# A nanobody at the loops of an Ig-like domain

The starting design is a 113-residue nanobody that sits against two strands and the neighbouring loops of its target, an Ig-like domain-containing protein from Cyprinodontoidei. All structures and binding effects here are predictions from computer-generated interfaces, not measurements.

Target: MIQTVSAHFVLYFLSVGQQEVEVTEGSDSVVLPCRTSADLPEGTSVEWTRSEPEFMMVHSSSNQRNQDGFYRDRTEMSKDFLRTGDVSLTLRNPRDGDSGRYVCTVHRDPDVLRHTVVLKYVQKGQIETPSTGTLNPVGL

Starting nanobody: QVQLQESGGGLVQAGGSLRLSCAASGNPDLFYYMGWYRQAPGKEREFVAAILSSGVAGYADSVKGRFTISRDNAKNTVYLQMNSLKPEDTAVYYCASGGPSYWGQGTQVTVSS

Predicted starting complex, target first:
Amino acid sequence: MIQTVSAHFVLYFLSVGQQEVEVTEGSDSVVLPCRTSADLPEGTSVEWTRSEPEFMMVHSSSNQRNQDGFYRDRTEMSKDFLRTGDVSLTLRNPRDGDSGRYVCTVHRDPDVLRHTVVLKYVQKGQIETPSTGTLNPVGL
Amino acid sequence: QVQLQESGGGLVQAGGSLRLSCAASGNPDLFYYMGWYRQAPGKEREFVAAILSSGVAGYADSVKGRFTISRDNAKNTVYLQMNSLKPEDTAVYYCASGGPSYWGQGTQVTVSS
Repeated sequence: MIQTVSAHFVLYFLSVGQQEVEVTEGSDSVVLPCRTSADLPEGTSVEWTRSEPEFMMVHSSSNQRNQDGFYRDRTEMSKDFLRTGDVSLTLRNPRDGDSGRYVCTVHRDPDVLRHTVVLKYVQKGQIETPSTGTLNPVGL
Repeated sequence: QVQLQESGGGLVQAGGSLRLSCAASGNPDLFYYMGWYRQAPGKEREFVAAILSSGVAGYADSVKGRFTISRDNAKNTVYLQMNSLKPEDTAVYYCASGGPSYWGQGTQVTVSS
């Protein structure tokens, strides 16, 4: 399968604000990118949620204790996000169960800004399975 | 530290509607992330819907388009509007908070065919 098929799928699935991120088994962490303008107002808050496969509260800039237990102690944002506008989420110890559609919501009164990141967890050795031999488009 | 009181359950015909309410009291830091779960006899408790104090909400696939979660932050109350009810929706519905760590006692919803 050639790169043209990949470009076709990206065009077909394109919606405003989507990014794709892959993380390989054994990685210590992955960054889910989300950036907005620098010098955010005081009182700006950021919510990271997962919308697919199921809704979960992933990280709140204002109160980590209201996080879904699945993500407890595994999430971090820059402490300097108000100055830099970098509201990206670091997810430590990524797992197969972390694959999904994540939404970064920035509450910058009166605006609410949203950005979607699709995270794909990739297990080691998926391409090296001996029984598959020569790969075809389905095997990637 | 948290009390969750559900109300609004009952018996309804298929295709009908019910609105559940969950009033929360206690430590307000634990009301940011609230939701509804349900348990049918002989089955495990399953997620239905959840909502953040910001209004960001999510739903289980089985209820999308039929159920709407909402909240009134001034009253610390979360609502579940259940439309187009099916016999499969029959269950005890539980309000939950804190990730969830706290549970109400539940309210019965019975949908007759």

Numbering runs sequentially along each chain, without an antibody scheme. In CDR1, the binder's D29, Y32 and Y33 meet the target's N66, with Y32 also hydrogen bonding to E47 and Y33 to D68. The binder's Y33, framework F47, and CDR2 residues A50, L52 and V56 gather around the target's F55, while S54 hydrogen bonds to the target's E47.

Each variant mutates the binder and is compared with the template, the best design so far.

## Beside the target's F55

Q: If we make A50Y, do we lose affinity?

A: Yes, predicted affinity falls sharply. A50 rests its methyl group against the target's F55, whereas the tyrosine variant has no reliable docked position. A ring probably needs more room than this spot offers.

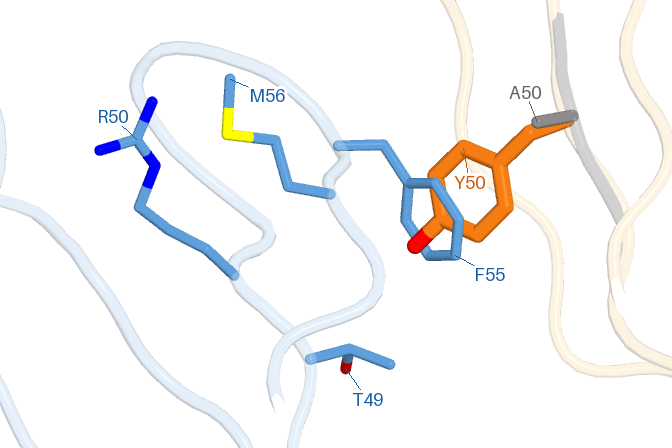
A50Y is laid onto the template's pose near target T49, R50, F55 and M56, with the old side chain gray, the new one orange and the target's residues blue. In every panel, a dashed line is a polar contact in that particular model; the discussion ignores those that don't recur across predictions.

Q: Does A50W disrupt the binder's association with the target?

A: Yes, modelled association is badly disrupted. Tryptophan is bulkier still, and again the binder finds no convincing placement. Crowding beside the target's F55 would explain both results, and A50 stays.

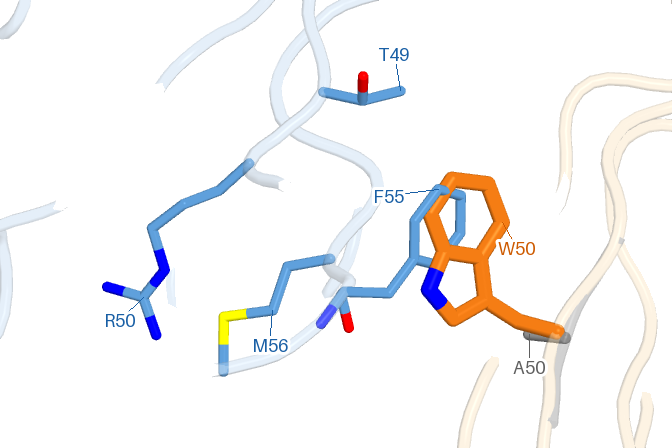
A50W is overlaid on the template's pose beside target T49, R50, F55 and M56.

## Along the target's N66 loop

Q: Does Y33W reduce the binder's affinity for the target?

A: No, it greatly raises predicted affinity. Y33 lies against the target's F55, M57, N66 and D68. W33 keeps only N66, giving up the D68 hydrogen bond but making a backbone hydrogen bond to N66. The binder's D29 adds a backbone bond to the target's N63, while L52 leaves F55. Better seating of CDR1 on this loop may outweigh the losses. Y33W becomes the template.

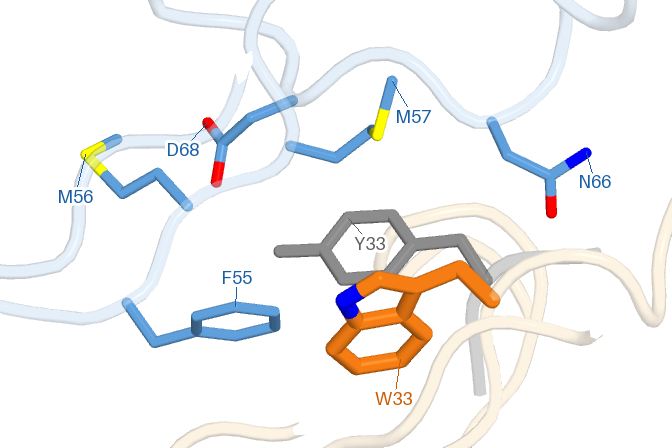
Y33W is shown with target F55, M57, N66 and D68.

Q: Is the G98V variant predicted to be the better binder here?

A: No, it is predicted to be far worse. In CDR3, glycine and valine alike only graze the target's R65 and N66, so contacts do not explain the drop.

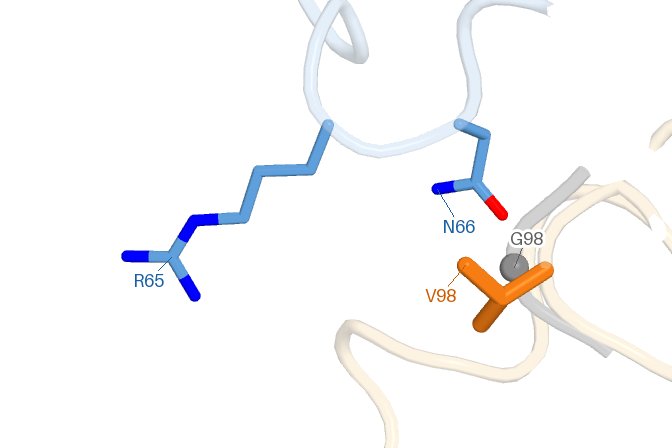
G98V is shown beside target R65 and N66.

Q: If we make the smaller change G98S, do we lose affinity?

A: Yes, computed affinity drops steeply. Serine brushes the target's N66 but no longer R65. Elsewhere, the binder's L52 and V56 gain packing, but D29 loses its bond to the target's N63, and the binder's D61 nears the target's like-charged E52. Since valine also fares poorly, CDR3 may need glycine's backbone freedom.

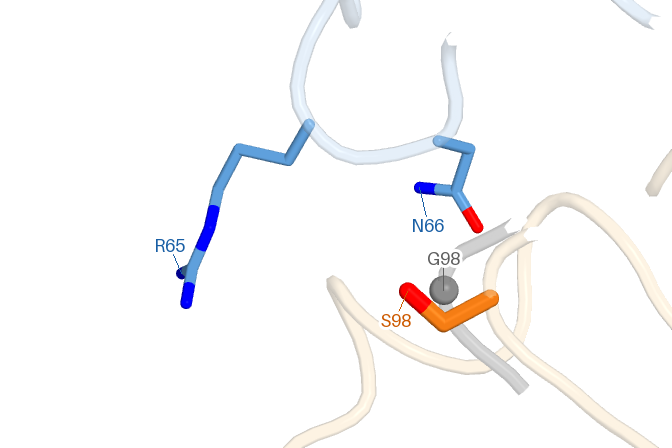
G98S is shown next to target R65 and N66.

Q: Does W33S disrupt association with the target?

A: Yes, severely in the prediction. W33 packs and bonds at the target's N66, while the serine variant has no dependable pose. The large ring may help hold CDR1 in place.

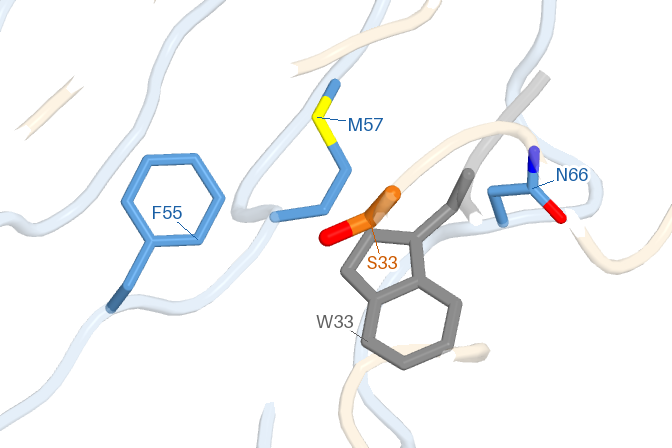
W33S is shown with target F55, M57 and N66.

Q: Does Y32A reduce the binder's affinity?

A: Yes, it plainly reduces predicted affinity. Y32 hydrogen bonds to the target's E47 and spreads across E47, M57, N63 and N66. Alanine reaches only N66, with packing and a backbone hydrogen bond that apparently do not make up the difference.

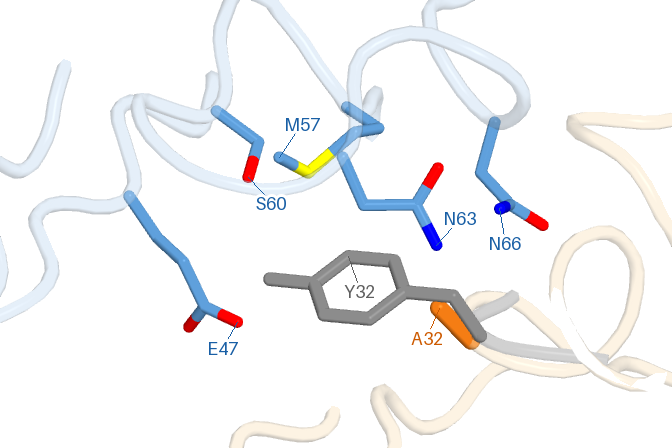
Y32A is shown among target E47, M57, N63 and N66.

Q: Is W33Q predicted to give the better binder?

A: No, a much worse one is predicted. Glutamine leans on the target's F55 instead of N66. The binder's D29 loses its backbone bonds to N63 and N66, and Y32 stops packing against the target's E47. Although L52 and V56 gain contacts, CDR1 seems to slip without an aromatic ring at 33, so W33 stays.

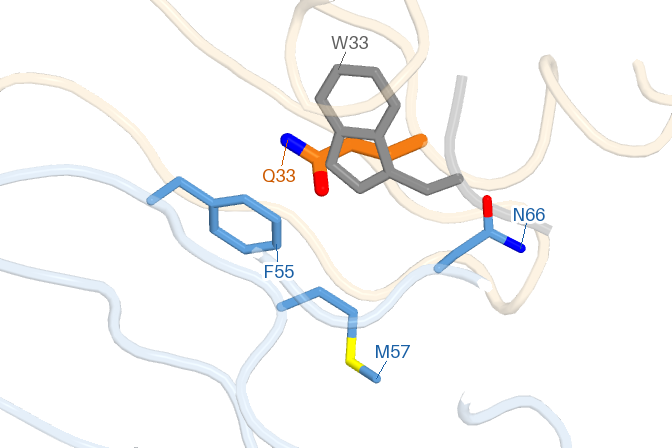
W33Q is shown near target F55, M57 and N66.

## Across CDR1 and CDR2

Q: If we make Y32N, L52F, A57G and G58N together, do we lose affinity?

A: Yes, predicted affinity falls a long way. In the template, Y32 and L52 both cover the target's E47 and M57, while A57 and G58 skim F55. The variant yields no trustworthy complex, and no single mutation can be blamed.

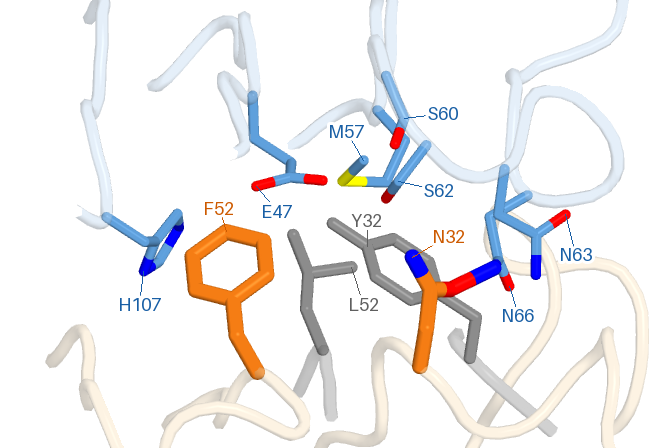
Y32N and L52F are shown with target E47, M57, N63 and N66.

Q: Does combining L30Y, Y32T, W33Y and A57R disrupt association?

A: No, modelled association is strongly promoted. Y30 lies against the target's R65, as leucine did. T32 gives up tyrosine's reach to E47, M57 and N63, but its short, hydroxyl-bearing side chain suits N66, where it packs and forms both side-chain and backbone hydrogen bonds. Y33 keeps the backbone bond to N66 and also meets F55, which R57, like alanine, hardly reaches.

The binder's D29 loses its N63 bond and now packs against R65. A closer grip on the target's R65 and N66 may explain the gain, though no mutation can take the credit alone. All four enter the template.

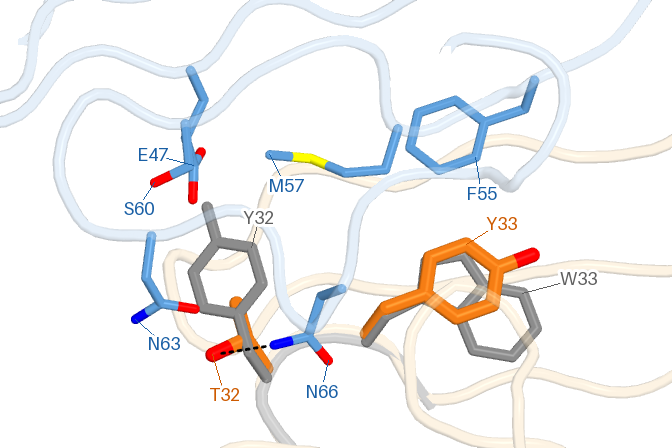
Y32T and W33Y are shown with target E47, F55, M57 and N66.

Q: Does R57M reduce the binder's affinity?

A: No, it leaves predicted affinity about as it is. Both side chains only graze the target's F55, suggesting that arginine's charge matters little. The binder's L52 regains F55, while S54 stops packing against the target's H107. The template keeps R57.

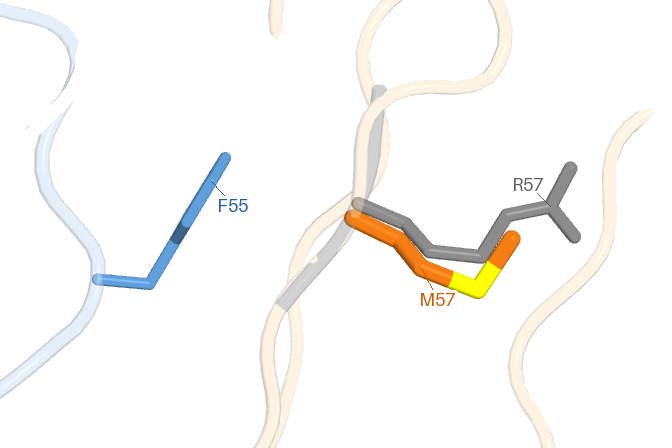
R57M is shown beside target F55.

## The target's R65 and the surrounding surface

Q: Is the variant with Y30H, Y33I, S54D and G98F predicted to be the better binder?

A: No, it is predicted to be far worse, with no credible docking. It alters the rings that meet the target's R65, F55 and N66, puts an acid where S54 bonds to the target's acidic E47, and replaces the sensitive G98. Any of these could contribute.

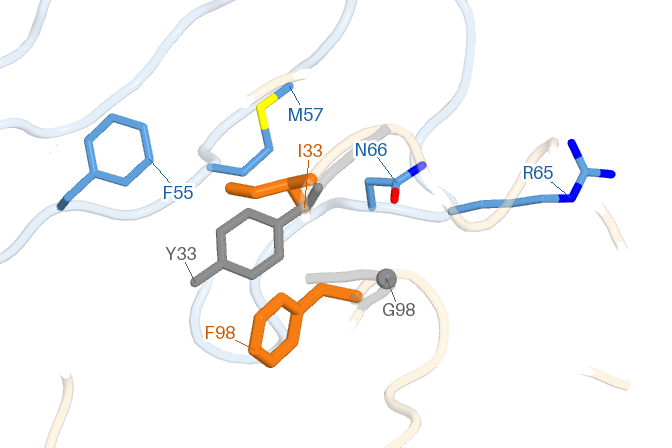
Y33I and G98F are laid onto the template's pose near target F55, M57, R65 and N66.

Q: If we make Y30R, do we lose affinity?

A: No, computed affinity is roughly kept. Like tyrosine, arginine packs against the target's R65, though it brings positive charges together. New hydrogen bonds from the binder's D29 and T32 to the target's N63 may offset that repulsion. Y30 remains in the template.

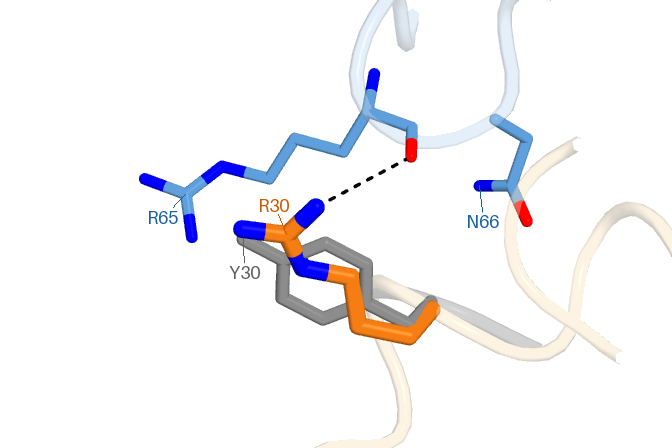
Y30R is shown with target R65 and N66.

Q: Does Y30I disrupt the binder's association?

A: Yes, predicted association suffers heavily. Isoleucine loses the target's R65 and just brushes N66. The binder's D29 also stops packing against R65, T32 loses its backbone bond to N66, and L52 trades the target's E47 for F55. Leucine, tyrosine and arginine all reach R65, so isoleucine's branching near the backbone may be the problem.

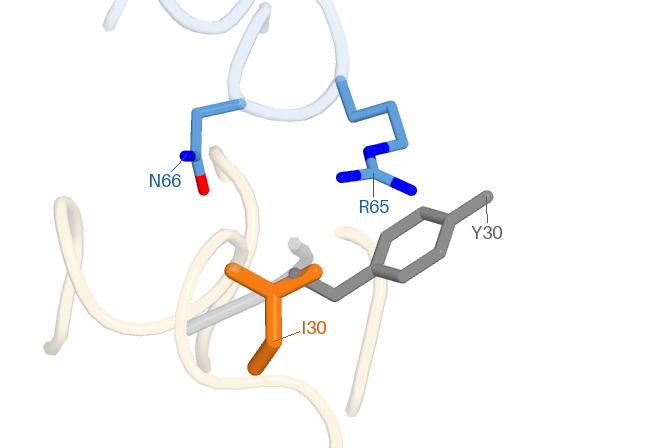
Y30I is shown near target R65 and N66.

Q: Do S54H, V56Q, G58L and G99K together reduce affinity?

A: Yes, they greatly reduce predicted affinity. In the template, S54 fits by the target's E47 and H107, V56 lies against F55 and T105, G58 skims F55, and G99 skims N66 to D68. The variant has no reliable pose. Every replacement is larger, so crowding is plausible, but their effects cannot be separated.

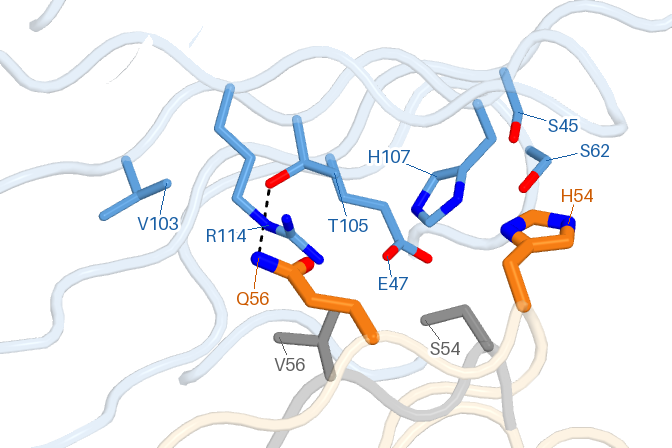
V56Q and S54H are overlaid on the template's pose near target E47, V103, T105 and H107.

Q: Is the variant with Y30L, T32Y, R57A and G58S predicted to bind better?

A: No, it is predicted to bind far worse. It replaces Y30 and T32, which hold the target's R65 and N66, and no convincing complex emerges. The sequence is simply the starting design plus G58S. Since the start does dock, the glycine may matter despite hardly touching the target's F55.

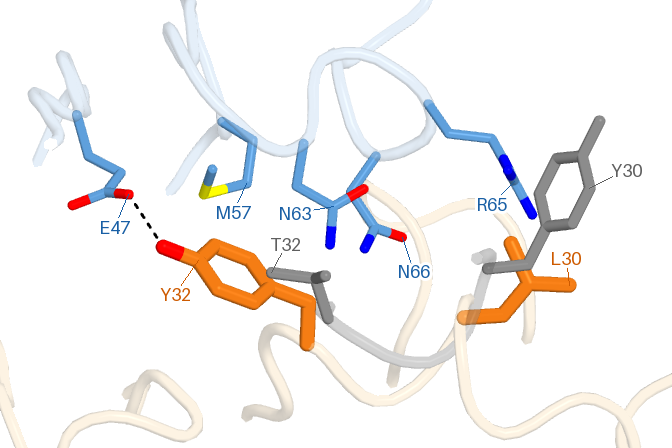
T32Y and Y30L are shown with target E47, M57, R65 and N66.

## What this target wants

The best design carries L30Y, Y32T and A57R, with position 33 back at tyrosine. It is predicted to bind far better than the start, with a confidently modelled interface.

Final nanobody: QVQLQESGGGLVQAGGSLRLSCAASGNPDYFTYMGWYRQAPGKEREFVAAILSSGVRGYADSVKGRFTISRDNAKNTVYLQMNSLKPEDTAVYYCASGGPSYWGQGTQVTVSS

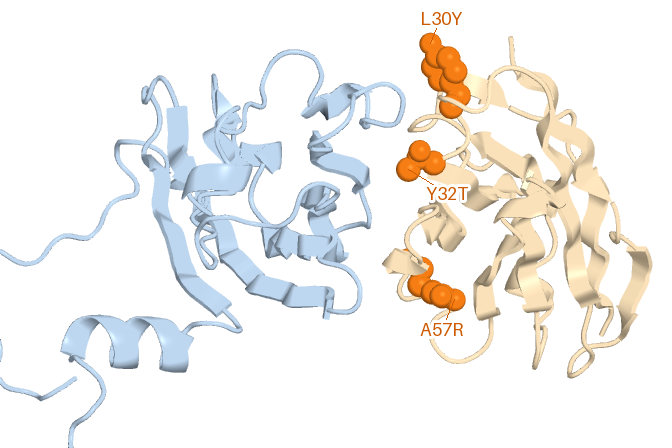
The final complex shows the target in pale blue and the binder in pale orange, with side chains that differ from the start as orange spheres.

The predictions favor a CDR1 seated closely on the target's R65 and N66. The binder's D29 supplies a salt bridge to R65 and a backbone bond to N66. Position 30 needs a side chain that reaches R65, such as tyrosine or arginine. Threonine at 32 offers hydrogen bonds to N66, alongside a large aromatic at 33.

Around the target's F55, the predictions favor keeping the binder's hydrophobic F47, small A50 and V56. Nearby, L52 covers the target's E47 and M57, and the small, polar S54 bonds to E47. The binder's position 57 accepts arginine or methionine.

They argue against bulky rings at 50, isoleucine at 30, alanine at 32, serine or glutamine at 33, and replacing G98. More tentatively, they favor leaving G58 alone.